Substitutions in a minibinder against a DUF1540 protein

The target is a DUF1540 domain-containing protein from unclassified Candidatus Epulonipiscium.

Target sequence: MPRLNCSVSNCSHNTDHCCSLNNIEIDGAAANCCDDTCCNCVTECSSATNALNVTGYANPEPAVGCEAHNCVHNSAGSCKADFINISGLGASNCVGTECSSFCER

Starting binder sequence: SPPSRVVRARRRGDRFYFTVNGRTVPLSRFKHKRQLYFFLLRRLRNNPIFQRHMREIIMRLMRLVRLERRLRAAAAQ

Backbone model:
Amino acid sequence: MPRLNCSVSNCSHNTDHCCSLNNIEIDGAAANCCDDTCCNCVTECSSATNALNVTGYANPEPAVGCEAHNCVHNSAGSCKADFINISGLGASNCVGTECSSFCER
Amino acid sequence: SPPSRVVRARRRGDRFYFTVNGRTVPLSRFKHKRQLYFFLLRRLRNNPIFQRHMREIIMRLMRLVRLERRLRAAAAQ
Repeated sequence: MPRLNCSVSNCSHNTDHCCSLNNIEIDGAAANCCDDTCCNCVTECSSATNALNVTGYANPEPAVGCEAHNCVHNSAGSCKADFINISGLGASNCVGTECSSFCER
Repeated sequence: SPPSRVVRARRRGDRFYFTVNGRTVPLSRFKHKRQLYFFLLRRLRNNPIFQRHMREIIMRLMRLVRLERRLRAAAAQ
């Protein structure tokens, strides 16, 4: 399970540059570069908070599913990197994010 | 289709353009999907078709950005 750093501070799951989810999904089945990938779990932070959907605790090593099968770190749809970085400062939608650790075979 | 009514793209030679809110913008201005994301969000944040289809619209435009790069590279050789 990779150690995750996430700069998507507008995501409701972002806690101390970590994710509060136990499982995340990275999209990018036809990716050729980092820009072709995105975090499919991004949720906009809202003032109308529903506590049932927020854990509040950082999980530094979530299970990472990934559709970018041509990434060197991808093994049968799971990320086997030791460390990954999700970029997306200012984004509130998956399309504004990317996996900066993507590396094409 | 509803997404094409919000953002229309067309080709003129080896370049692509898209129209949003009545203004035509060259796709050559964009290299990364985040640039398209923030550009379109500023103009279409209150448009429900854009909100529903945002990823599809932006990724379709990004395919054209990449195609334009290939067309222009071929023309320069």

Every binding verdict here is computed from predicted structures, and nothing is measured.

1. Problem: Determine whether predicted binding rises after Q51R and R55K in the starting binder. Solution: Yes, it rises, and this design becomes the current lead. Both positions lie in helix 3. Lys55 keeps the salt bridge that arginine makes with target Asp27 and also rests against target Cys94 and Val95. Neither glutamine nor arginine at 51 holds a steady contact in this comparison. The added packing may help, but the paired substitutions cannot be credited separately.

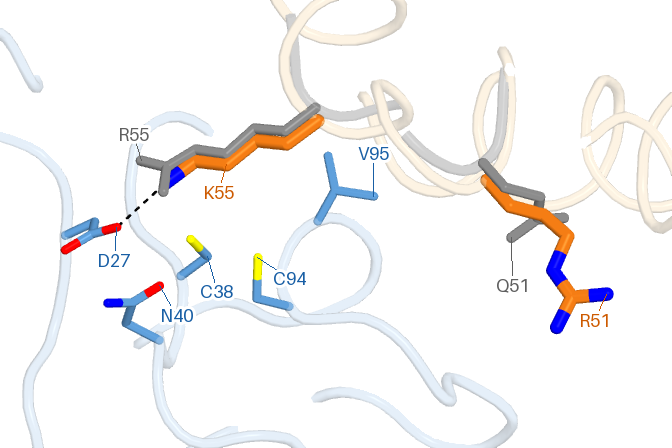
R55K and Q51R with target Asp27, Cys94 and Val95, showing old side chains in gray, new ones in orange and target residues in blue. Throughout, dashed lines are the polar contacts of just the one model drawn; only those that persist from model to model count as bonds in the text.

2. Problem: Suppose M54S is introduced into the current lead. What happens to binding? Solution: Predicted binding increases, and M54S is carried forward. In helix 3, Met54 lies against target Asn93 and Val95, whereas serine hydrogen-bonds to Asn93. Binder Lys33 and Arg34 also gain hydrogen bonds to target Asp35, although Lys55 loses its salt bridge. The benefit may come from this wider adjustment as much as from serine itself.

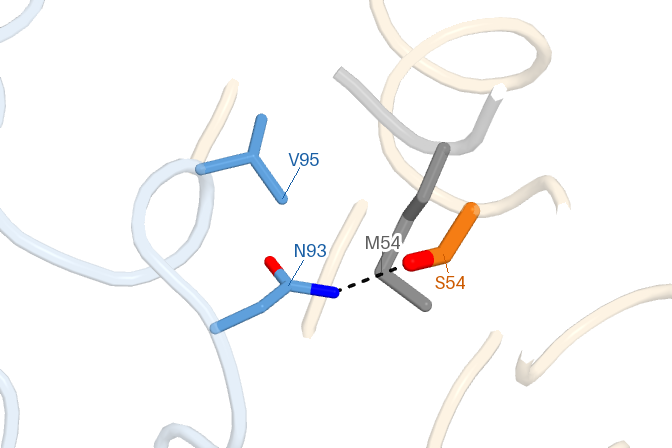
M54S beside target Asn93 and Val95.

3. Problem: Is predicted binding worse or better with Y37L and L41S? Solution: Worse, so the current lead stands. Tyr37, in helix 2, contacts target Ala91, Val95 and Gly96 and hydrogen-bonds to the backbone of Ser92. Leucine keeps only the Val95 contact. Serine at binder position 41 gives up a faint touch on target Gly90, and the binder shifts. Losing the tyrosine seems the likelier cause, though this design does not isolate it.

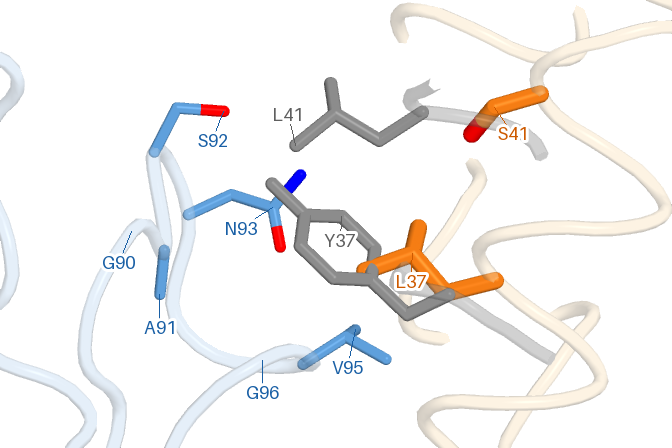
Y37L and L41S with target Gly90, Ala91, Ser92, Val95 and Gly96.

4. Problem: Is the Y37M variant a stronger or weaker binder than the current lead? Solution: Far weaker by prediction, and it is set aside. With methionine, the binder cannot be placed reliably on the target. This flexible side chain has neither a ring nor a hydroxyl, suggesting that hydrophobic character alone cannot replace tyrosine's broad packing and its bond to the backbone of target Ser92.

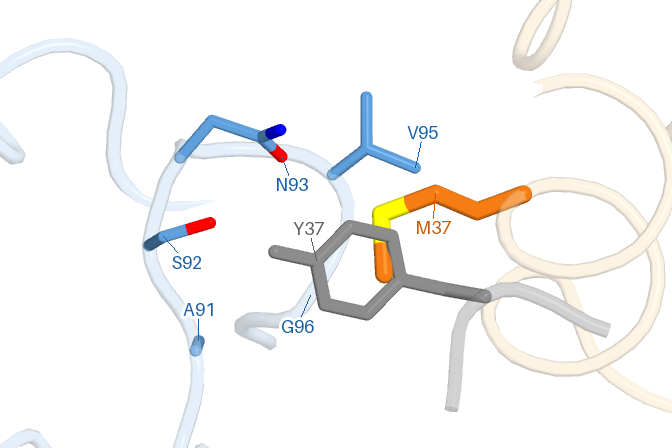
Y37M with target Ala91, Ser92, Asn93, Val95 and Gly96.

5. Problem: Would you expect I58V to loosen this binder's hold on the target? Solution: No, the modelled hold tightens, making this the current lead. Isoleucine and valine at this helix 3 position both sit against target Val95. With valine, binder Met59 also reaches Val95, and Tyr37 meets target Asn93. Trimming the side chain by a carbon may let its neighbours settle closer while preserving the hydrophobic contact.

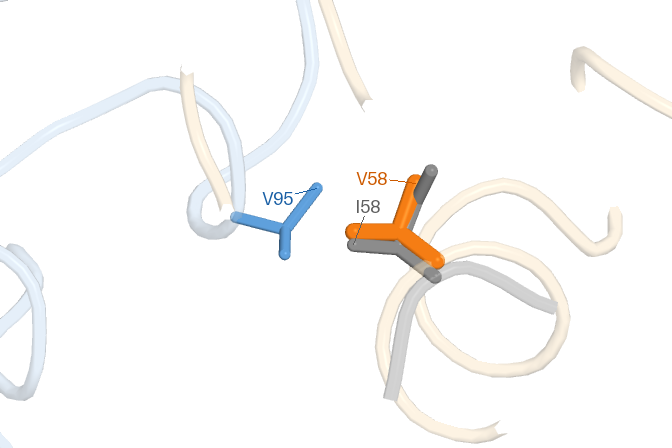
I58V beside target Val95.

6. Problem: Does the S54N variant outperform the current lead at binding? Solution: No, it is predicted to underperform by a wide margin, so Ser54 stays. Asparagine keeps the hydrogen bond to target Asn93 and adds packing there. Binder Lys55 regains its salt bridge to target Asp27, while Met59 leaves target Val95. These modest changes do not explain so large a drop.

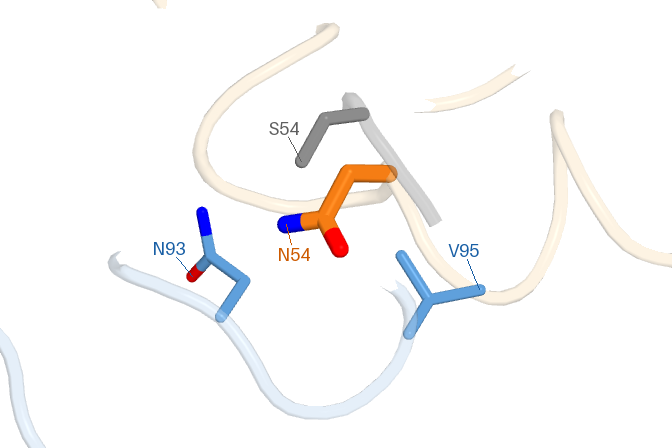
S54N beside target Asn93 and Val95.

7. Problem: Determine whether predicted binding rises after K33A, F38W and R51K. Solution: No, it falls sharply, with no dependable bound arrangement, and none is kept. In the current lead, Lys33 of helix 2 hydrogen-bonds to the target backbone at Asp35, Thr37, Val95 and Thr97, which alanine's side chain cannot do. Phe38 lies against target Leu89, Gly90 and Ala91, where tryptophan may be too bulky. Arg51 by now forms a salt bridge with target Glu44, and lysine offers the same charge with less reach. Any of these could contribute.

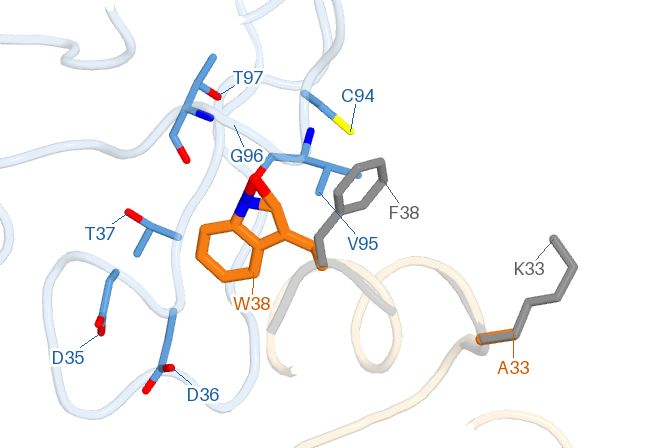
F38W and K33A with target Asp35, Thr37, Val95 and Thr97, the previous binder overlaid on the new pose.

8. Problem: Suppose K33D and M59W are introduced. What happens to binding? Solution: Predicted binding decreases greatly, and the current lead is retained. No convincing complex emerges. Aspartate puts a short, negative side chain where lysine donates hydrogen bonds beside the target's acidic Asp35. Tryptophan adds bulk where Met59 of helix 3 meets target Val95. Repulsion and crowding are both plausible, and cannot be told apart here.

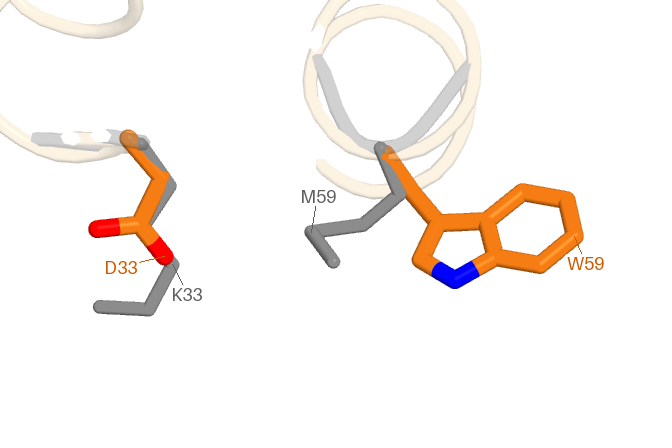
K33D and M59W, with the previous binder overlaid on the new pose.

9. Problem: Is predicted binding worse or better with K33F, R34L and K55L? Solution: Far worse, and the design is dropped. Its position on the target is uncertain. Besides Lys33 and its hydrogen bonds, it removes Arg34 of helix 2, which forms a salt bridge with target Glu98, bonds to the backbone of Gly96 and lies along Ser87 and Thr97. It also replaces Lys55, which contacts target Cys94 and Val95. Stripping so much positive charge probably suits this acidic site poorly.

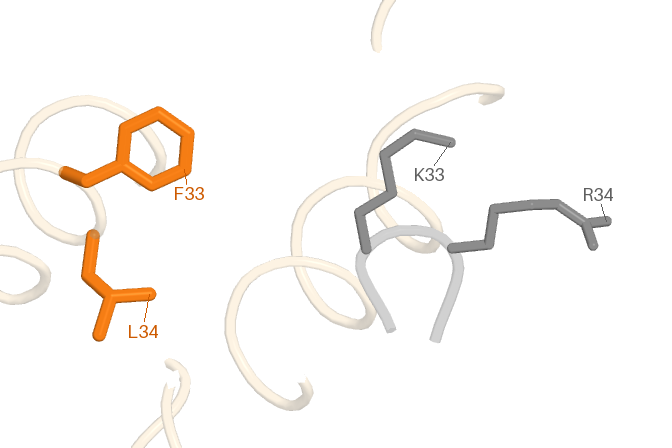
R34L and K33F, with the previous binder overlaid on the new pose.

10. Problem: Is the R34Y variant a stronger or weaker binder than the current lead? Solution: Much weaker, as modelled, so Arg34 stays. Tyrosine only grazes target Val95 and Gly96, lacking arginine's hydrogen bonds and its salt bridge to Glu98. The binder moves, and its Tyr37 loses target Ala91, Ser92 and Gly96. New contacts, including salt bridges from binder Lys33 and Lys55, do not compensate. Arg34 therefore appears to help position the rest of helix 2.

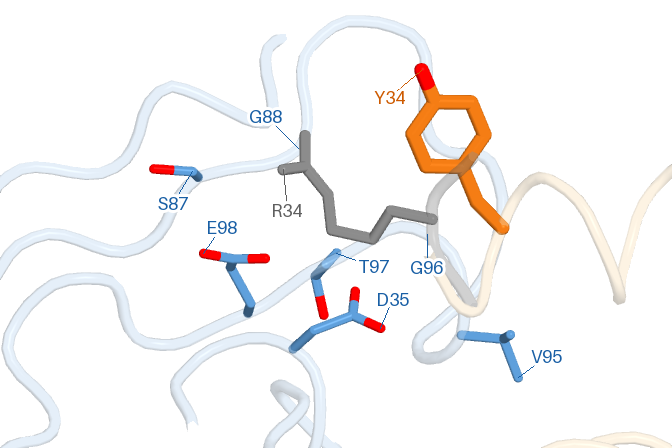
R34Y with target Asp35, Val95, Gly96 and Glu98.

11. Problem: Would you expect R34F and R66G to loosen the binder's hold? Solution: Yes, the predicted hold loosens greatly, and neither is adopted. The model finds no trustworthy placement. Phenylalanine cannot reproduce the pairing of Arg34 with target Glu98. Glycine removes the salt bridge from Arg66 to target Asp36 and may also destabilize helix 3, though its share of the loss is unknown.

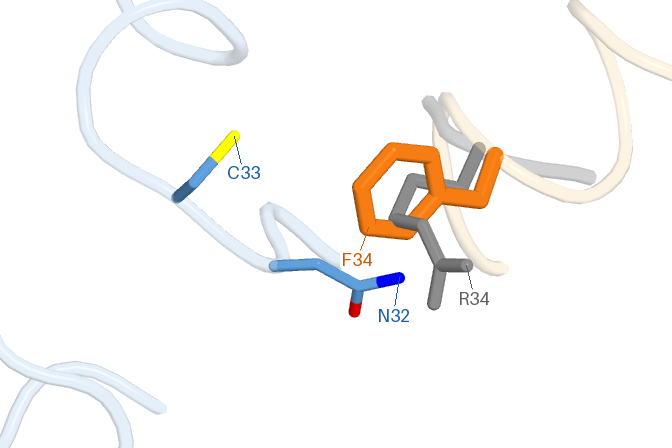
R34F with target Asn32 and Cys33, the previous binder overlaid on the new pose.

12. Problem: Does the K33F variant outperform the current lead at binding? Solution: No, it underperforms severely in the prediction, and Lys33 is kept. This substitution alone is enough to leave the binder without a reliable pose. Lysine lies against target Asp35 and Val95 while its amino group can donate hydrogen bonds to nearby backbone oxygens. A phenyl ring offers packing but no donor, so those bonds are probably central to the interface.

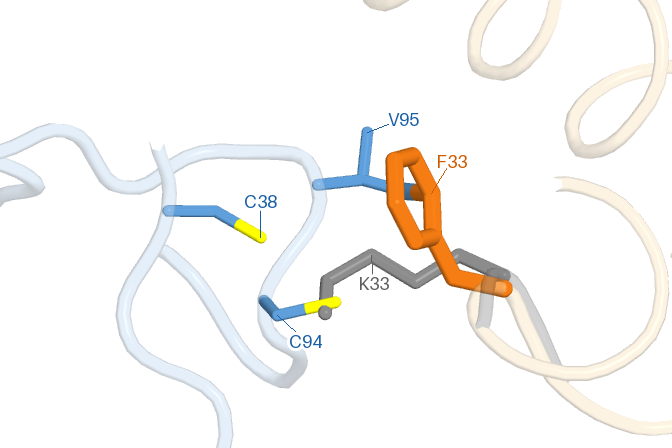
K33F with target Cys38, Cys94 and Val95, the previous binder overlaid on the new pose.

13. Problem: Determine whether predicted binding rises after R51Q. Solution: No, it falls, and Arg51 remains. Returning to neutral glutamine removes the salt bridge with target Glu44 and leaves no lasting contact in its place. Binder Tyr37 also loses its packing against target Asn93. Arginine's charge and reach seem useful here, although losing it costs less than losing binder Lys33 or Arg34.

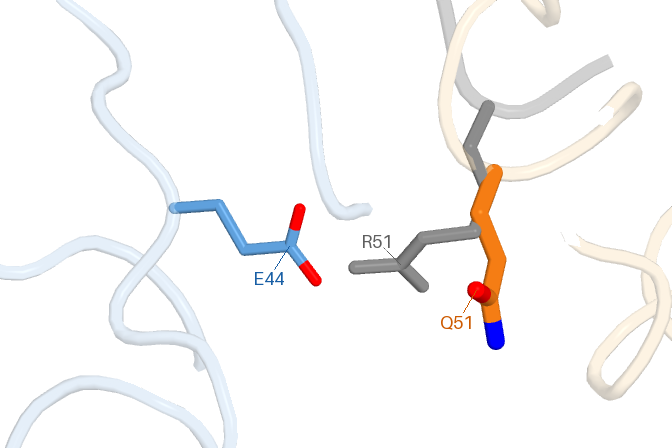
R51Q with target Glu44.

14. Problem: Suppose R34I and R66Y are introduced. What happens to binding? Solution: Computed binding decreases steeply, leaving the current lead unchanged. The complex is too uncertain for new contacts to be read. Neither replacement is charged, so neither can preserve the arginines' salt bridges to target Glu98 and Asp36. The result fits a need for Arg34, without showing what Y66 in the binder would do alone.

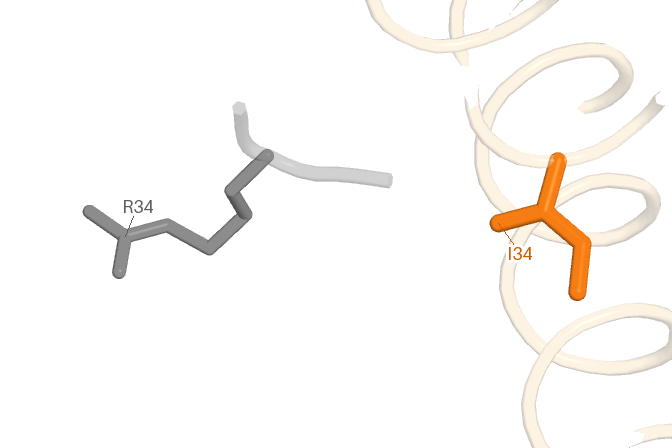
R34I, with the previous binder overlaid on the new pose.

15. Problem: Is predicted binding worse or better with A9V and R51Q? Solution: Worse, and both are discarded. Position 9, in strand 1, has no steady contact with the target as alanine or valine. Gln51 again forfeits the salt bridge to target Glu44, while binder Arg34 and Tyr37 lose packing against target Ser87 and Asn93, respectively. Since R51Q alone also ranks lower, it could account for this result.

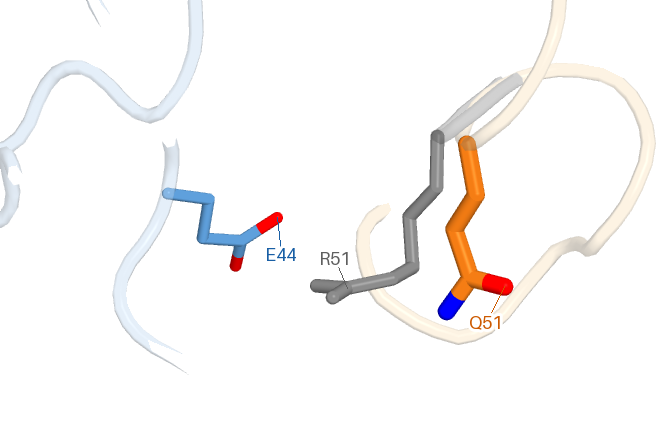
R51Q with target Glu44.

16. Problem: Is the variant with R15S, H32G and S54M a stronger or weaker binder than the current lead? Solution: Stronger by prediction, and it takes over as the current lead. Position 15, in strand 2, makes no steady contact either way. In the loop before helix 2, His32 rests against target Asp35, which glycine only brushes. Met54 trades serine's hydrogen bond to target Asn93 for packing. Binder Tyr37 gains a hydrogen bond to target Ser92, and Lys55 pairs with target Asp27 again. Because serine beats methionine in design 2, the gain may come from the accompanying substitutions, or the preference at 54 may depend on them.

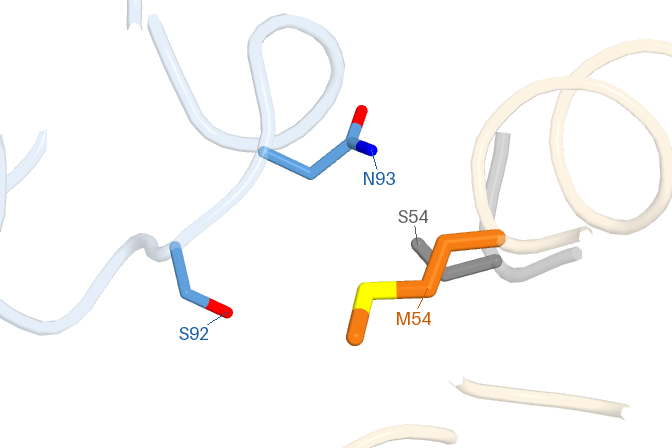
S54M beside target Ser92 and Asn93.

17. Problem: Would you expect G32H to loosen the binder's hold? Solution: Yes, the modelled hold loosens greatly, so Gly32 stays. Both residues only skim target Asp35, but the neighbours change. Binder Lys33 and Arg34 lose hydrogen bonds to Asp35, and Arg34 loses its bond to the backbone of target Gly96, although Met54 gains contact with target Val95. Glycine's small size and flexibility may let the start of helix 2 seat more closely in this background.

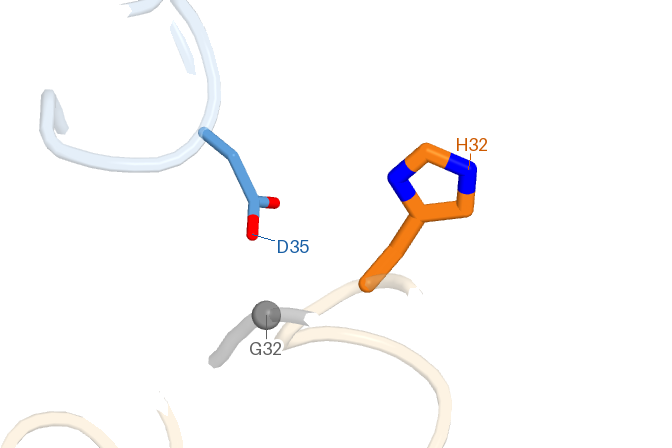
G32H beside target Asp35.

18. Problem: Does the variant with K33E and R34V outperform the current lead at binding? Solution: No, it is predicted to underperform heavily and is not kept. It has no credible bound pose. Glutamate reverses the charge next to target Asp35 and cannot donate lysine's hydrogen bonds, while valine lacks the length and charge to pair with target Glu98. Both changes probably contribute.

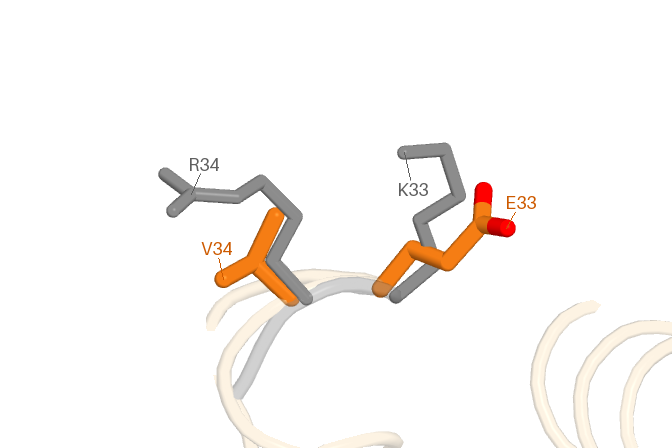
R34V and K33E, with the previous binder overlaid on the new pose.

The best overall is design 16, which has a confidently modelled interface and is predicted to bind far better than the start. It carries R15S, H32G, Q51R, R55K and I58V, with position 54 back at methionine.

Final binder sequence: SPPSRVVRARRRGDSFYFTVNGRTVPLSRFKGKRQLYFFLLRRLRNNPIFRRHMKEIVMRLMRLVRLERRLRAAAAQ

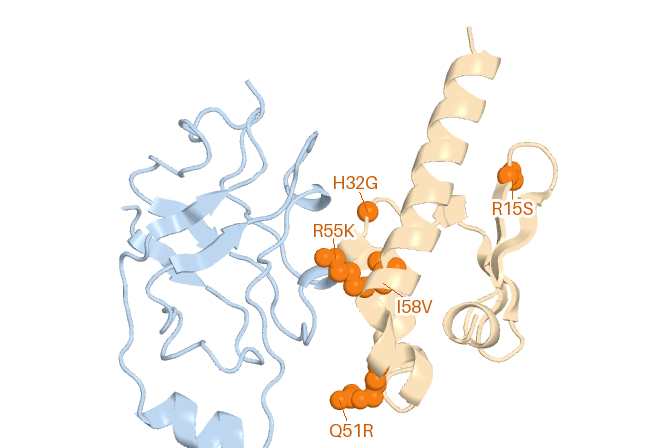
The whole final complex, with the target pale blue, the binder pale orange and side chains that differ from the start as orange spheres.

The predictions favor a binder anchored by helix 2: lysine at 33 to bond with the target backbone, arginine at 34 to reach target Gly96 and Glu98, and tyrosine at 37 to combine ring packing with hydrogen bonds around target Ser92. Glycine is preferred over histidine at 32 in the final background. Binder Phe38 covers target Gly90 and Ala91, though it is never varied alone.

In helix 3, the favored design sets Arg51, Lys55 and Arg66 opposite target Glu44, Asp27 and Asp36, with only Arg51 tested separately. It meets target Val95 with a compact valine at 58 and methionine at 59. Position 54 takes serine or methionine depending on context, while asparagine fares poorly. Above all, the predictions argue against hydrophobic or acidic residues at 33, aromatic or aliphatic residues at 34, and replacing Tyr37 with a side chain that lacks its ring and hydroxyl.